Mutating a nanobody against a Deinococcus YlxR domain protein

The target is a YlxR domain-containing protein from Deinococcus, possibly one domain of it: MPLPTPTHVPERTCVACRRKRPQGELLRLTPQGQGWVVQQRNRTGRGLYVCADSPACWQEKPLRRAFRAQAGVVSALLQTHPTP

The starting binder is a nanobody: QVQLVESGGGLVQPGGSLRLSCAASGFEGSSPSLNWYRQVPGQGLEWVTSIHKYDRIAYADSVKGRFTVSRDNPKSTVSLQMNSLKPEDTGVYYCMAFESIGGLRRHWGQGTQVTVSS

Predicted structure:
Amino acid sequence: MPLPTPTHVPERTCVACRRKRPQGELLRLTPQGQGWVVQQRNRTGRGLYVCADSPACWQEKPLRRAFRAQAGVVSALLQTHPTP
Amino acid sequence: QVQLVESGGGLVQPGGSLRLSCAASGFEGSSPSLNWYRQVPGQGLEWVTSIHKYDRIAYADSVKGRFTVSRDNPKSTVSLQMNSLKPEDTGVYYCMAFESIGGLRRHWGQGTQVTVSS
């Protein structure tokens, strides 16, 4: 009997701080139109990951490598996601 | 339940210092990540600094070299030492923590006023 794939420990790298963390500890960002959205439910297709609990990773400077000119827009998105 | 209480704000002259504290209770584990924000009147919230679990620390560029965040002993309190204060540091300072690992809920304190004025 083959063991199940250990999908309960999938890891991804945060594009801001470059730490490898379990996917549930990261926000997943996907392109939508000319911008970006947080898309947690669809694990298929390309996405970029950023720590969900680290405001330092949401600042524009560490986001520039991955997002270039859009780093400011992504920073603003991350800082408002998710608010009470 | 989760509670965060800031203290240590006040009125200080430019060039002066203040030490803020954030007392955290109700979190799972003994060393939650704590984040300091400030709100300048008429502006939005600005991230200031974070001290993560396992003591990784990050600062906004505007405060590097002037502010120092640390955990107090016992580790239920985080302090923010603010030196070389400027009028543009005036605002309400909040601490914030996430309720759970990978969680999306933010818990905020009620804030403490810092006024830097001659």

Residues are numbered sequentially along each chain, not by an antibody scheme. Every structure and binding outcome here is a prediction, with no experiment behind it.

The site includes the target's A52–S54 loop, the helix that follows with P55 and W58, and the tail from H81 to P84. At the start, binder N35, Y37 and W47 gather around target P55. In CDR3, F98 lies against target D53 and W58, while R106 rests on W58 and hydrogen-bonds to the target backbone at L78, Q79 and H81. Each design is compared with the baseline, the best design so far.

1. The first design is F98→K + R106→V. Predicted verdict: a large loss. No reliable pose emerges. Both CDR3 side chains that covered target W58 are replaced at once, so the blame cannot be divided.

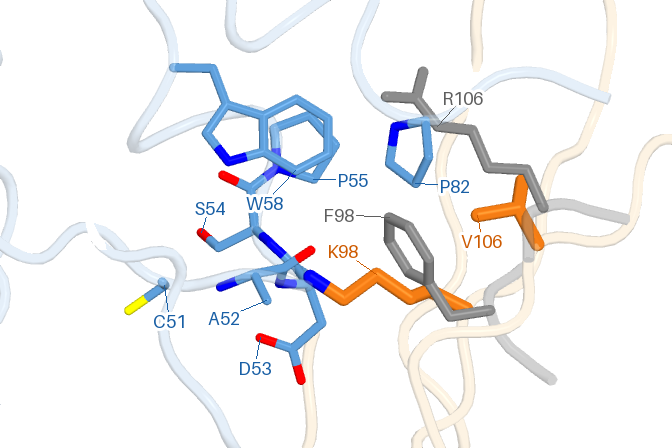
F98→K + R106→V laid onto the earlier pose near target D53 and W58, with old side chains gray, new ones orange and target residues blue. These views use one predicted model apiece and draw its polar contacts as dashes; only those that persist from model to model count as bonds in the text.

2. If F98→V + S100→I were made, binding would probably improve. Valine keeps target D53 but gives up W58, and isoleucine reaches target E25 and D53, where serine had no steady contact. The pose shifts, letting binder S33 hydrogen-bond to the target's D53 backbone and binder L104 meet target A52. This becomes the baseline.

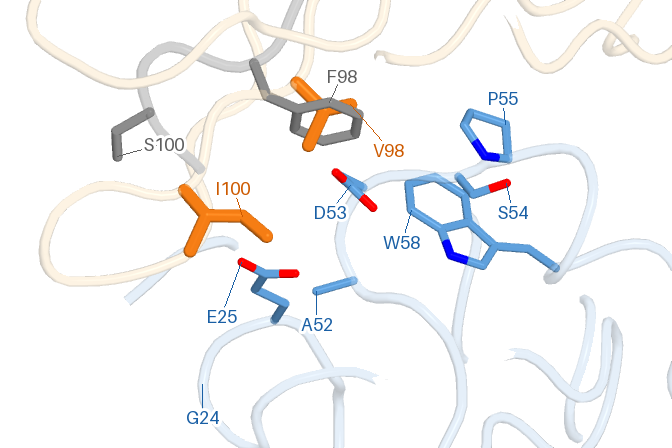
F98→V + S100→I beside target E25, D53 and W58.

3. With P32→G + I100→L in place, the binder is predicted to outbind the baseline. Leucine keeps isoleucine's partners, target E25 and D53, while glycine grazes D53. Binder H52 gains a hydrogen bond to the D53 backbone, perhaps because removing proline lets CDR1 and its neighbors settle. Both mutations are carried forward.

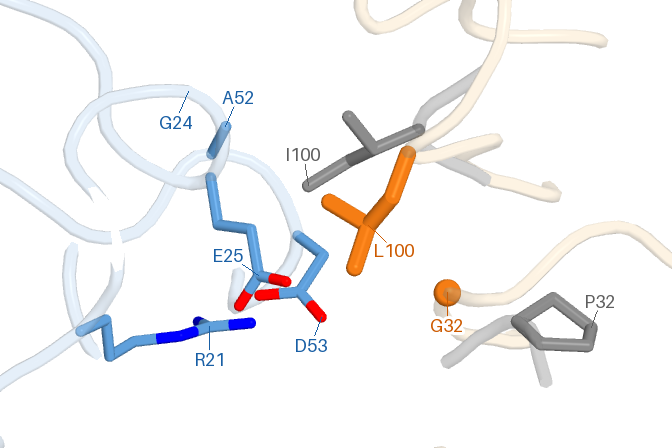
P32→G + I100→L near target E25 and D53.

4. Next is S50→D + L100→V. Predicted verdict: a large loss. Aspartate in CDR2 adds hydrogen bonds to target S54 and the A56 backbone, but the shorter valine no longer reaches target E25. Binder H52 also loses its bonds to target S54 and the D53 backbone. Lost reach or a partly buried charge could be responsible.

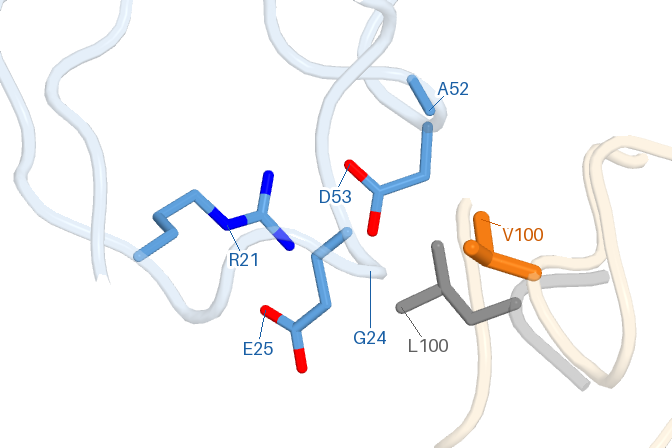
L100→V near target E25 and D53.

5. If L104→T + R106→Q were made, binding would probably be severely compromised. Threonine only brushes target A52, on which leucine rested. Glutamine skims target W58 and lacks arginine's bonds to the L78 and Q79 backbone. Both shorter side chains seem to leave CDR3 poorly seated.

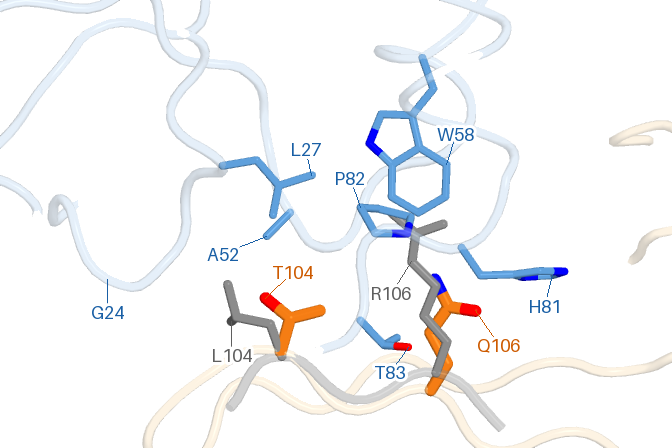
L104→T + R106→Q near target A52, W58 and H81.

6. With L100→I + R106→K in place, the binder is expected to match the baseline, which is retained. Isoleucine still meets target E25 and D53. Lysine, long and positive like arginine, still lies on target W58 and bonds to the L78 and Q79 backbone.

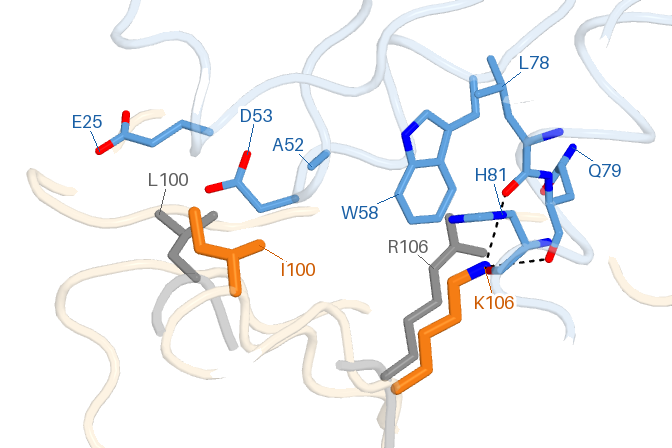
L100→I + R106→K among target E25, D53, W58 and Q79.

7. Consider V98→F + L104→T. Predicted verdict: a large loss. Phenylalanine adds contact with target P55 and W58, but the pose shifts and threonine leaves target A52 for T83. Binder S33 and H52 each lose a contact with target D53, suggesting that the new contacts cost a close fit around that loop.

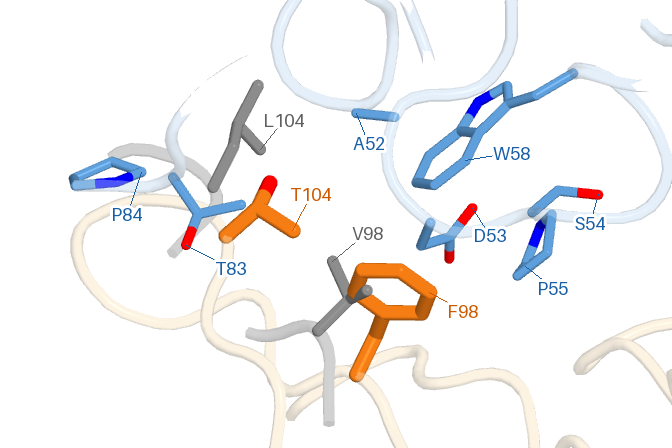
V98→F + L104→T near target D53, W58 and T83.

8. If R56→E + V98→R were made, predicted binding would fall sharply. Glutamate turns a like-charge approach to target R19 into a salt bridge, and arginine reaches target W58 and the backbone of A52 and H81. Yet binder H52 loses contacts with target D53. A long, charged residue at 98 may crowd the center of the interface, though its effect is not isolated.

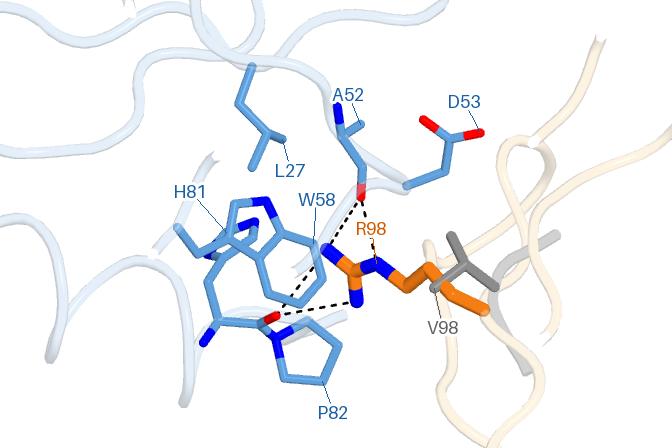
V98→R among target A52, D53, W58 and H81.

9. With S50→K + R106→F in place, the binder is predicted to fall far short of the baseline. No dependable pose is found. Lysine puts bulk and charge where serine just touched target P55, and phenylalanine cannot make arginine's side-chain hydrogen bonds. This design alone cannot say which matters.

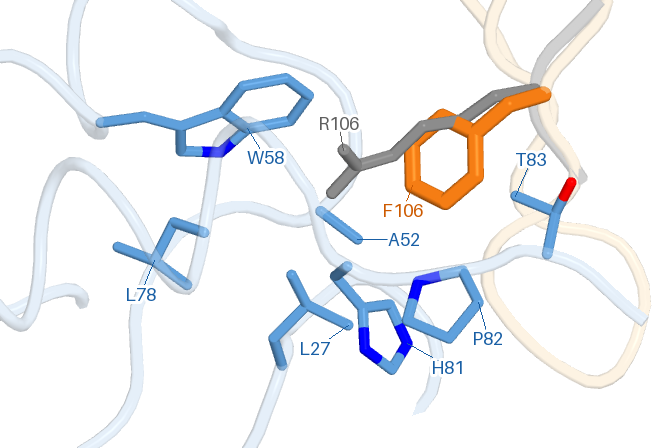
R106→F laid onto the earlier pose, near target W58, H81 and P82.

10. G32→L + N35→M alters CDR1. Predicted verdict: a large loss. Leucine finds no steady partner, while methionine extends from target P55 to D53. Binder S33 and H52 both lose their bonds to the target's D53 backbone, so the added bulk may disturb this polar network.

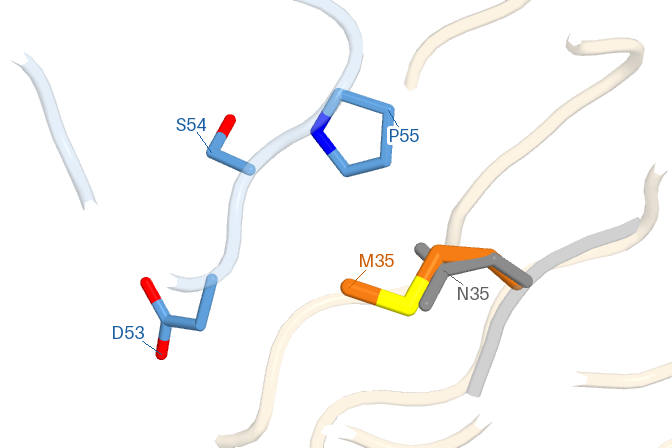
N35→M beside target D53, S54 and P55.

11. If L104→Q + R106→F were made, binding would probably improve. Glutamine lies against target L27 and A52 and hydrogen-bonds to the A52 backbone, which leucine's side chain cannot do. Phenylalanine trades the old backbone bonds for a seat among the rings of target W58, H81 and P82. The pose shifts, bringing binder framework residue L45 onto target T83 and P84. This is the new baseline. Since F106 is acceptable here, design 9 may have suffered from K50 or from lacking Q104.

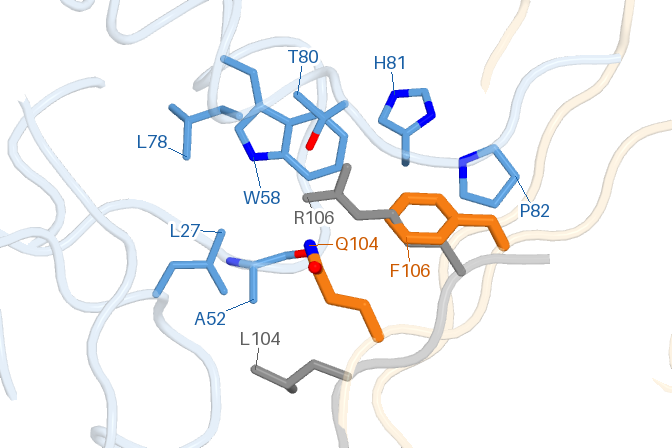
L104→Q + R106→F among target L27, A52, W58, H81 and P82.

12. With N35→L + R56→K in place, the binder is predicted to underperform the baseline by a wide margin. Leucine still meets target P55, but lysine loses target C17 while remaining near the positive R19. The pose shifts and binder L45 leaves target T83. These changes do not clearly explain so large a drop.

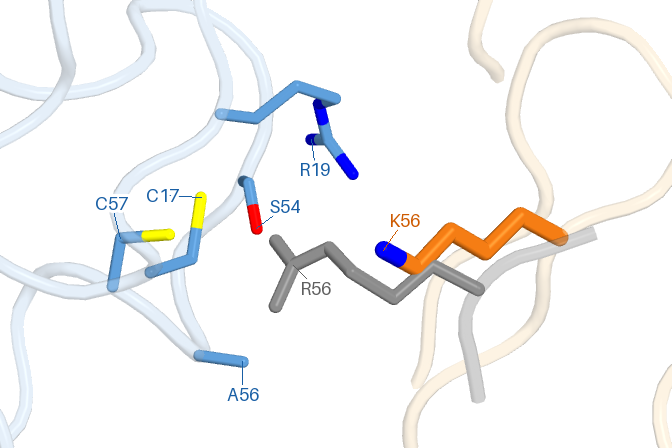
R56→K near target C17 and R19.

13. Next is S31→Q + S33→D. Predicted verdict: neutral, so the baseline stays. Glutamine has no steady contact where serine only grazed target D53. Aspartate replaces a hydrogen bond to the target's D53 backbone with one to S54, which may offset binder H52 losing its hold on D53.

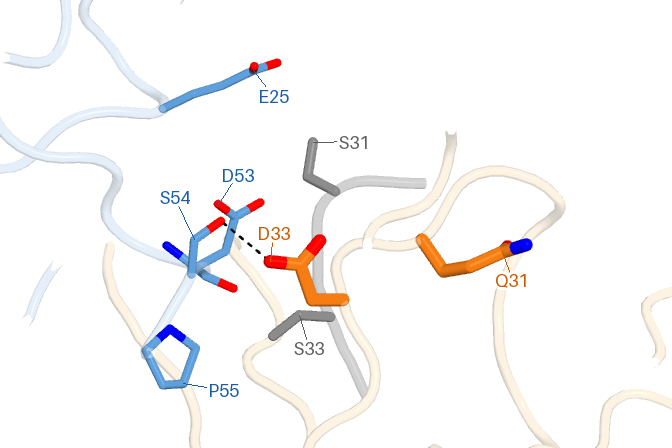
S31→Q + S33→D near target D53 and S54.

14. If G32→W + M96→P were made, predicted binding would be much weaker. The backbone bond from binder position 32 to target D53 disappears, and tryptophan gains nothing in return. Methionine hardly touched target P55, but proline could distort the strand leading into CDR3. Binder W108 also loses target T83.

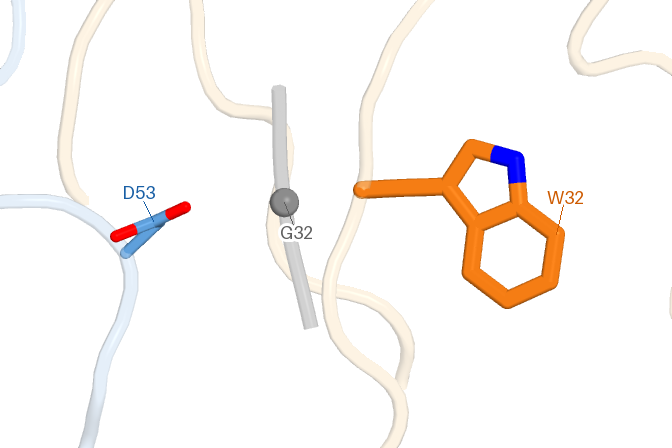
G32→W near target D53.

15. With S33→Y + V98→M in place, the binder is expected to trail the baseline badly. Tyrosine bonds to target R19 in place of the D53 backbone, and methionine exchanges target P55 for W58. Binder H52 loses target D53, suggesting that the larger side chains crowd this loop.

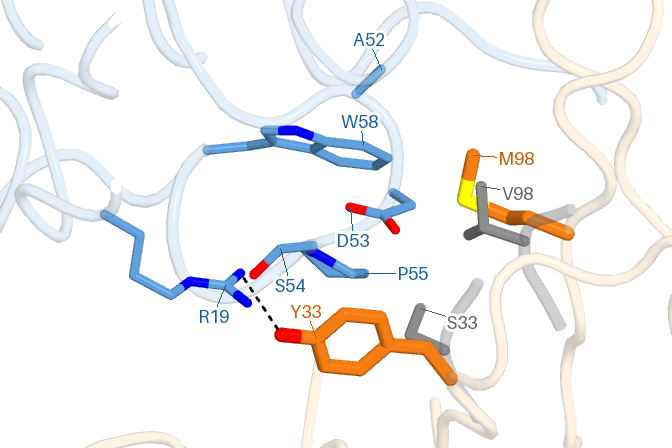
S33→Y + V98→M near target R19, D53 and W58.

16. Consider K53→P + Q104→D. Predicted verdict: a large loss. Binder position 53 touches the target only lightly before and after, although proline may reshape CDR2. Aspartate, shorter and charged, keeps none of glutamine's contacts with target L27 and A52. The pose shifts, and binder L100 also loses A52.

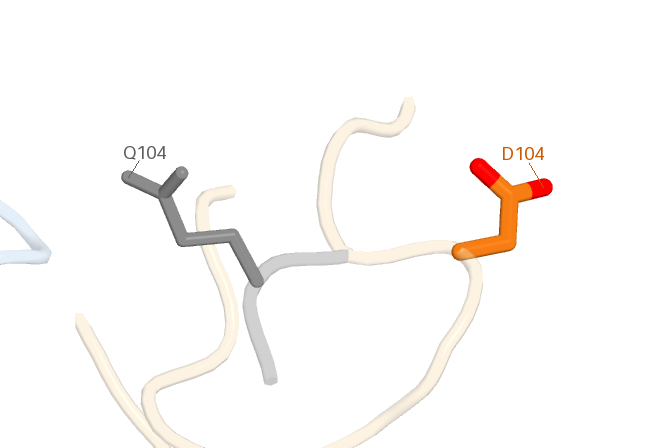
Q104→D, with the old binder laid onto the new pose and no target residue close enough to draw.

17. If Q104→V + F106→P were made, binding would probably be greatly compromised. Valine touches target A52 but loses L27 and the backbone bond. Proline keeps target P82 but not W58 or H81. Binder L45 and Y94 lose contacts with the target's tail too, as though CDR3 had helped hold it in place.

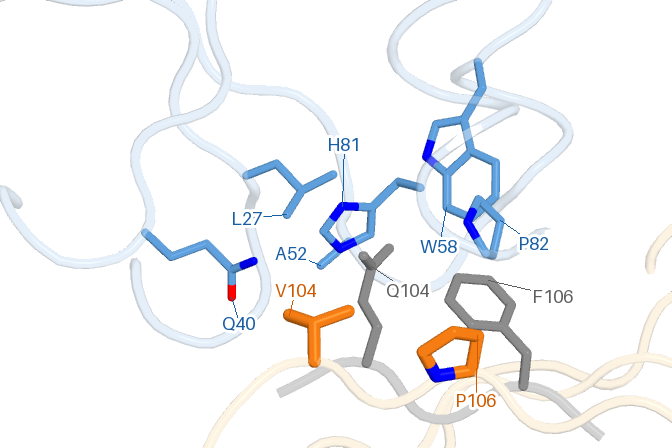
Q104→V + F106→P near target A52, W58 and P82.

18. With G32→A + V98→I in place, the binder is predicted to match the baseline, which again stays. Alanine loses glycine's bond to target D53, while isoleucine keeps D53 and P55 and adds W58. Either each small addition is tolerated or their effects cancel.

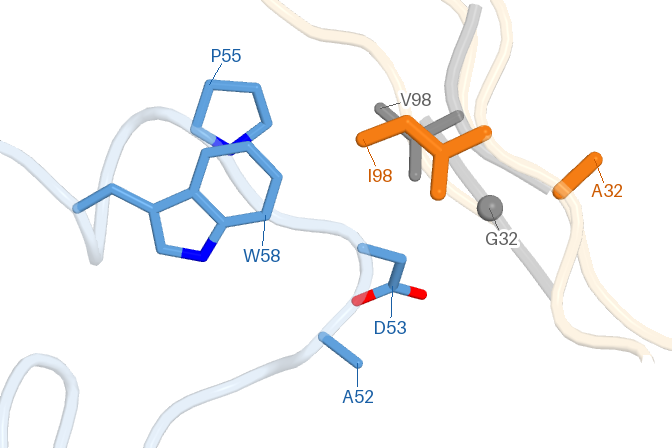
G32→A + V98→I near target D53, P55 and W58.

19. Now take L100→I + Q104→Y. Predicted verdict: a loss. Isoleucine gives up target A52. Tyrosine still covers target L27 and A52 but bonds to Q40 instead of the A52 backbone, and the pose shifts. Isoleucine appeared tolerable in design 6, so tyrosine is the likelier cause, although the surroundings have since changed.

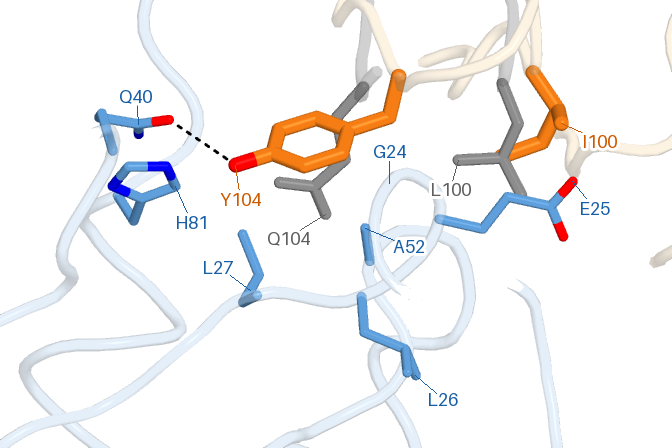
L100→I + Q104→Y near target E25, L27, Q40 and A52, with the old binder laid onto the new pose.

The best design overall is design 11, which carries P32→G + F98→V + S100→L + L104→Q + R106→F. It has a confidently modelled interface and is predicted to bind far better than the starting nanobody: QVQLVESGGGLVQPGGSLRLSCAASGFEGSSGSLNWYRQVPGQGLEWVTSIHKYDRIAYADSVKGRFTVSRDNPKSTVSLQMNSLKPEDTGVYYCMAVELIGGQRFHWGQGTQVTVSS

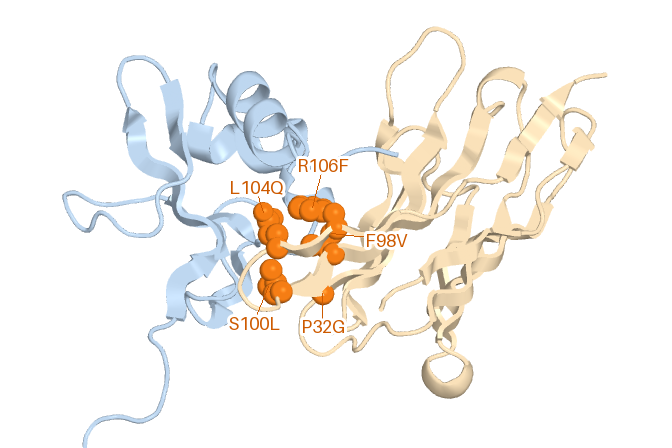
The final complex, with the target pale blue, the binder pale orange and side chains that differ from the start as orange spheres.

Mutations came in pairs, so the preferences at single positions are inferences. The predictions favor a binder that fits closely around the target's A52–P55 stretch. Binder G32, S33 and H52 supply hydrogen bonds to target D53, with small residues preferred at 32 and 33. Position 98 favors compact valine or isoleucine against target D53 and P55, and position 100 favors leucine or isoleucine, long enough to reach target E25. Binder N35 and Y37 cover target P55, with W47 alongside on target A56 and Q59.

On the other flank, the predictions favor glutamine at binder position 104, which both covers target L27 and bonds to the A52 backbone. Position 106 needs a side chain that reaches across target W58: phenylalanine alongside Q104, or arginine or lysine in the earlier pose. Framework residues L45, Y94 and W108 hold the target's tail.

The predictions disfavor designs with bulk at binder position 32, a charge at 50 or 98, a large hydrophobic residue at 35, or a short side chain at 100, 104 or 106. An added salt bridge or hydrogen bond is no assurance of better predicted binding when the fit around target D53 is disturbed.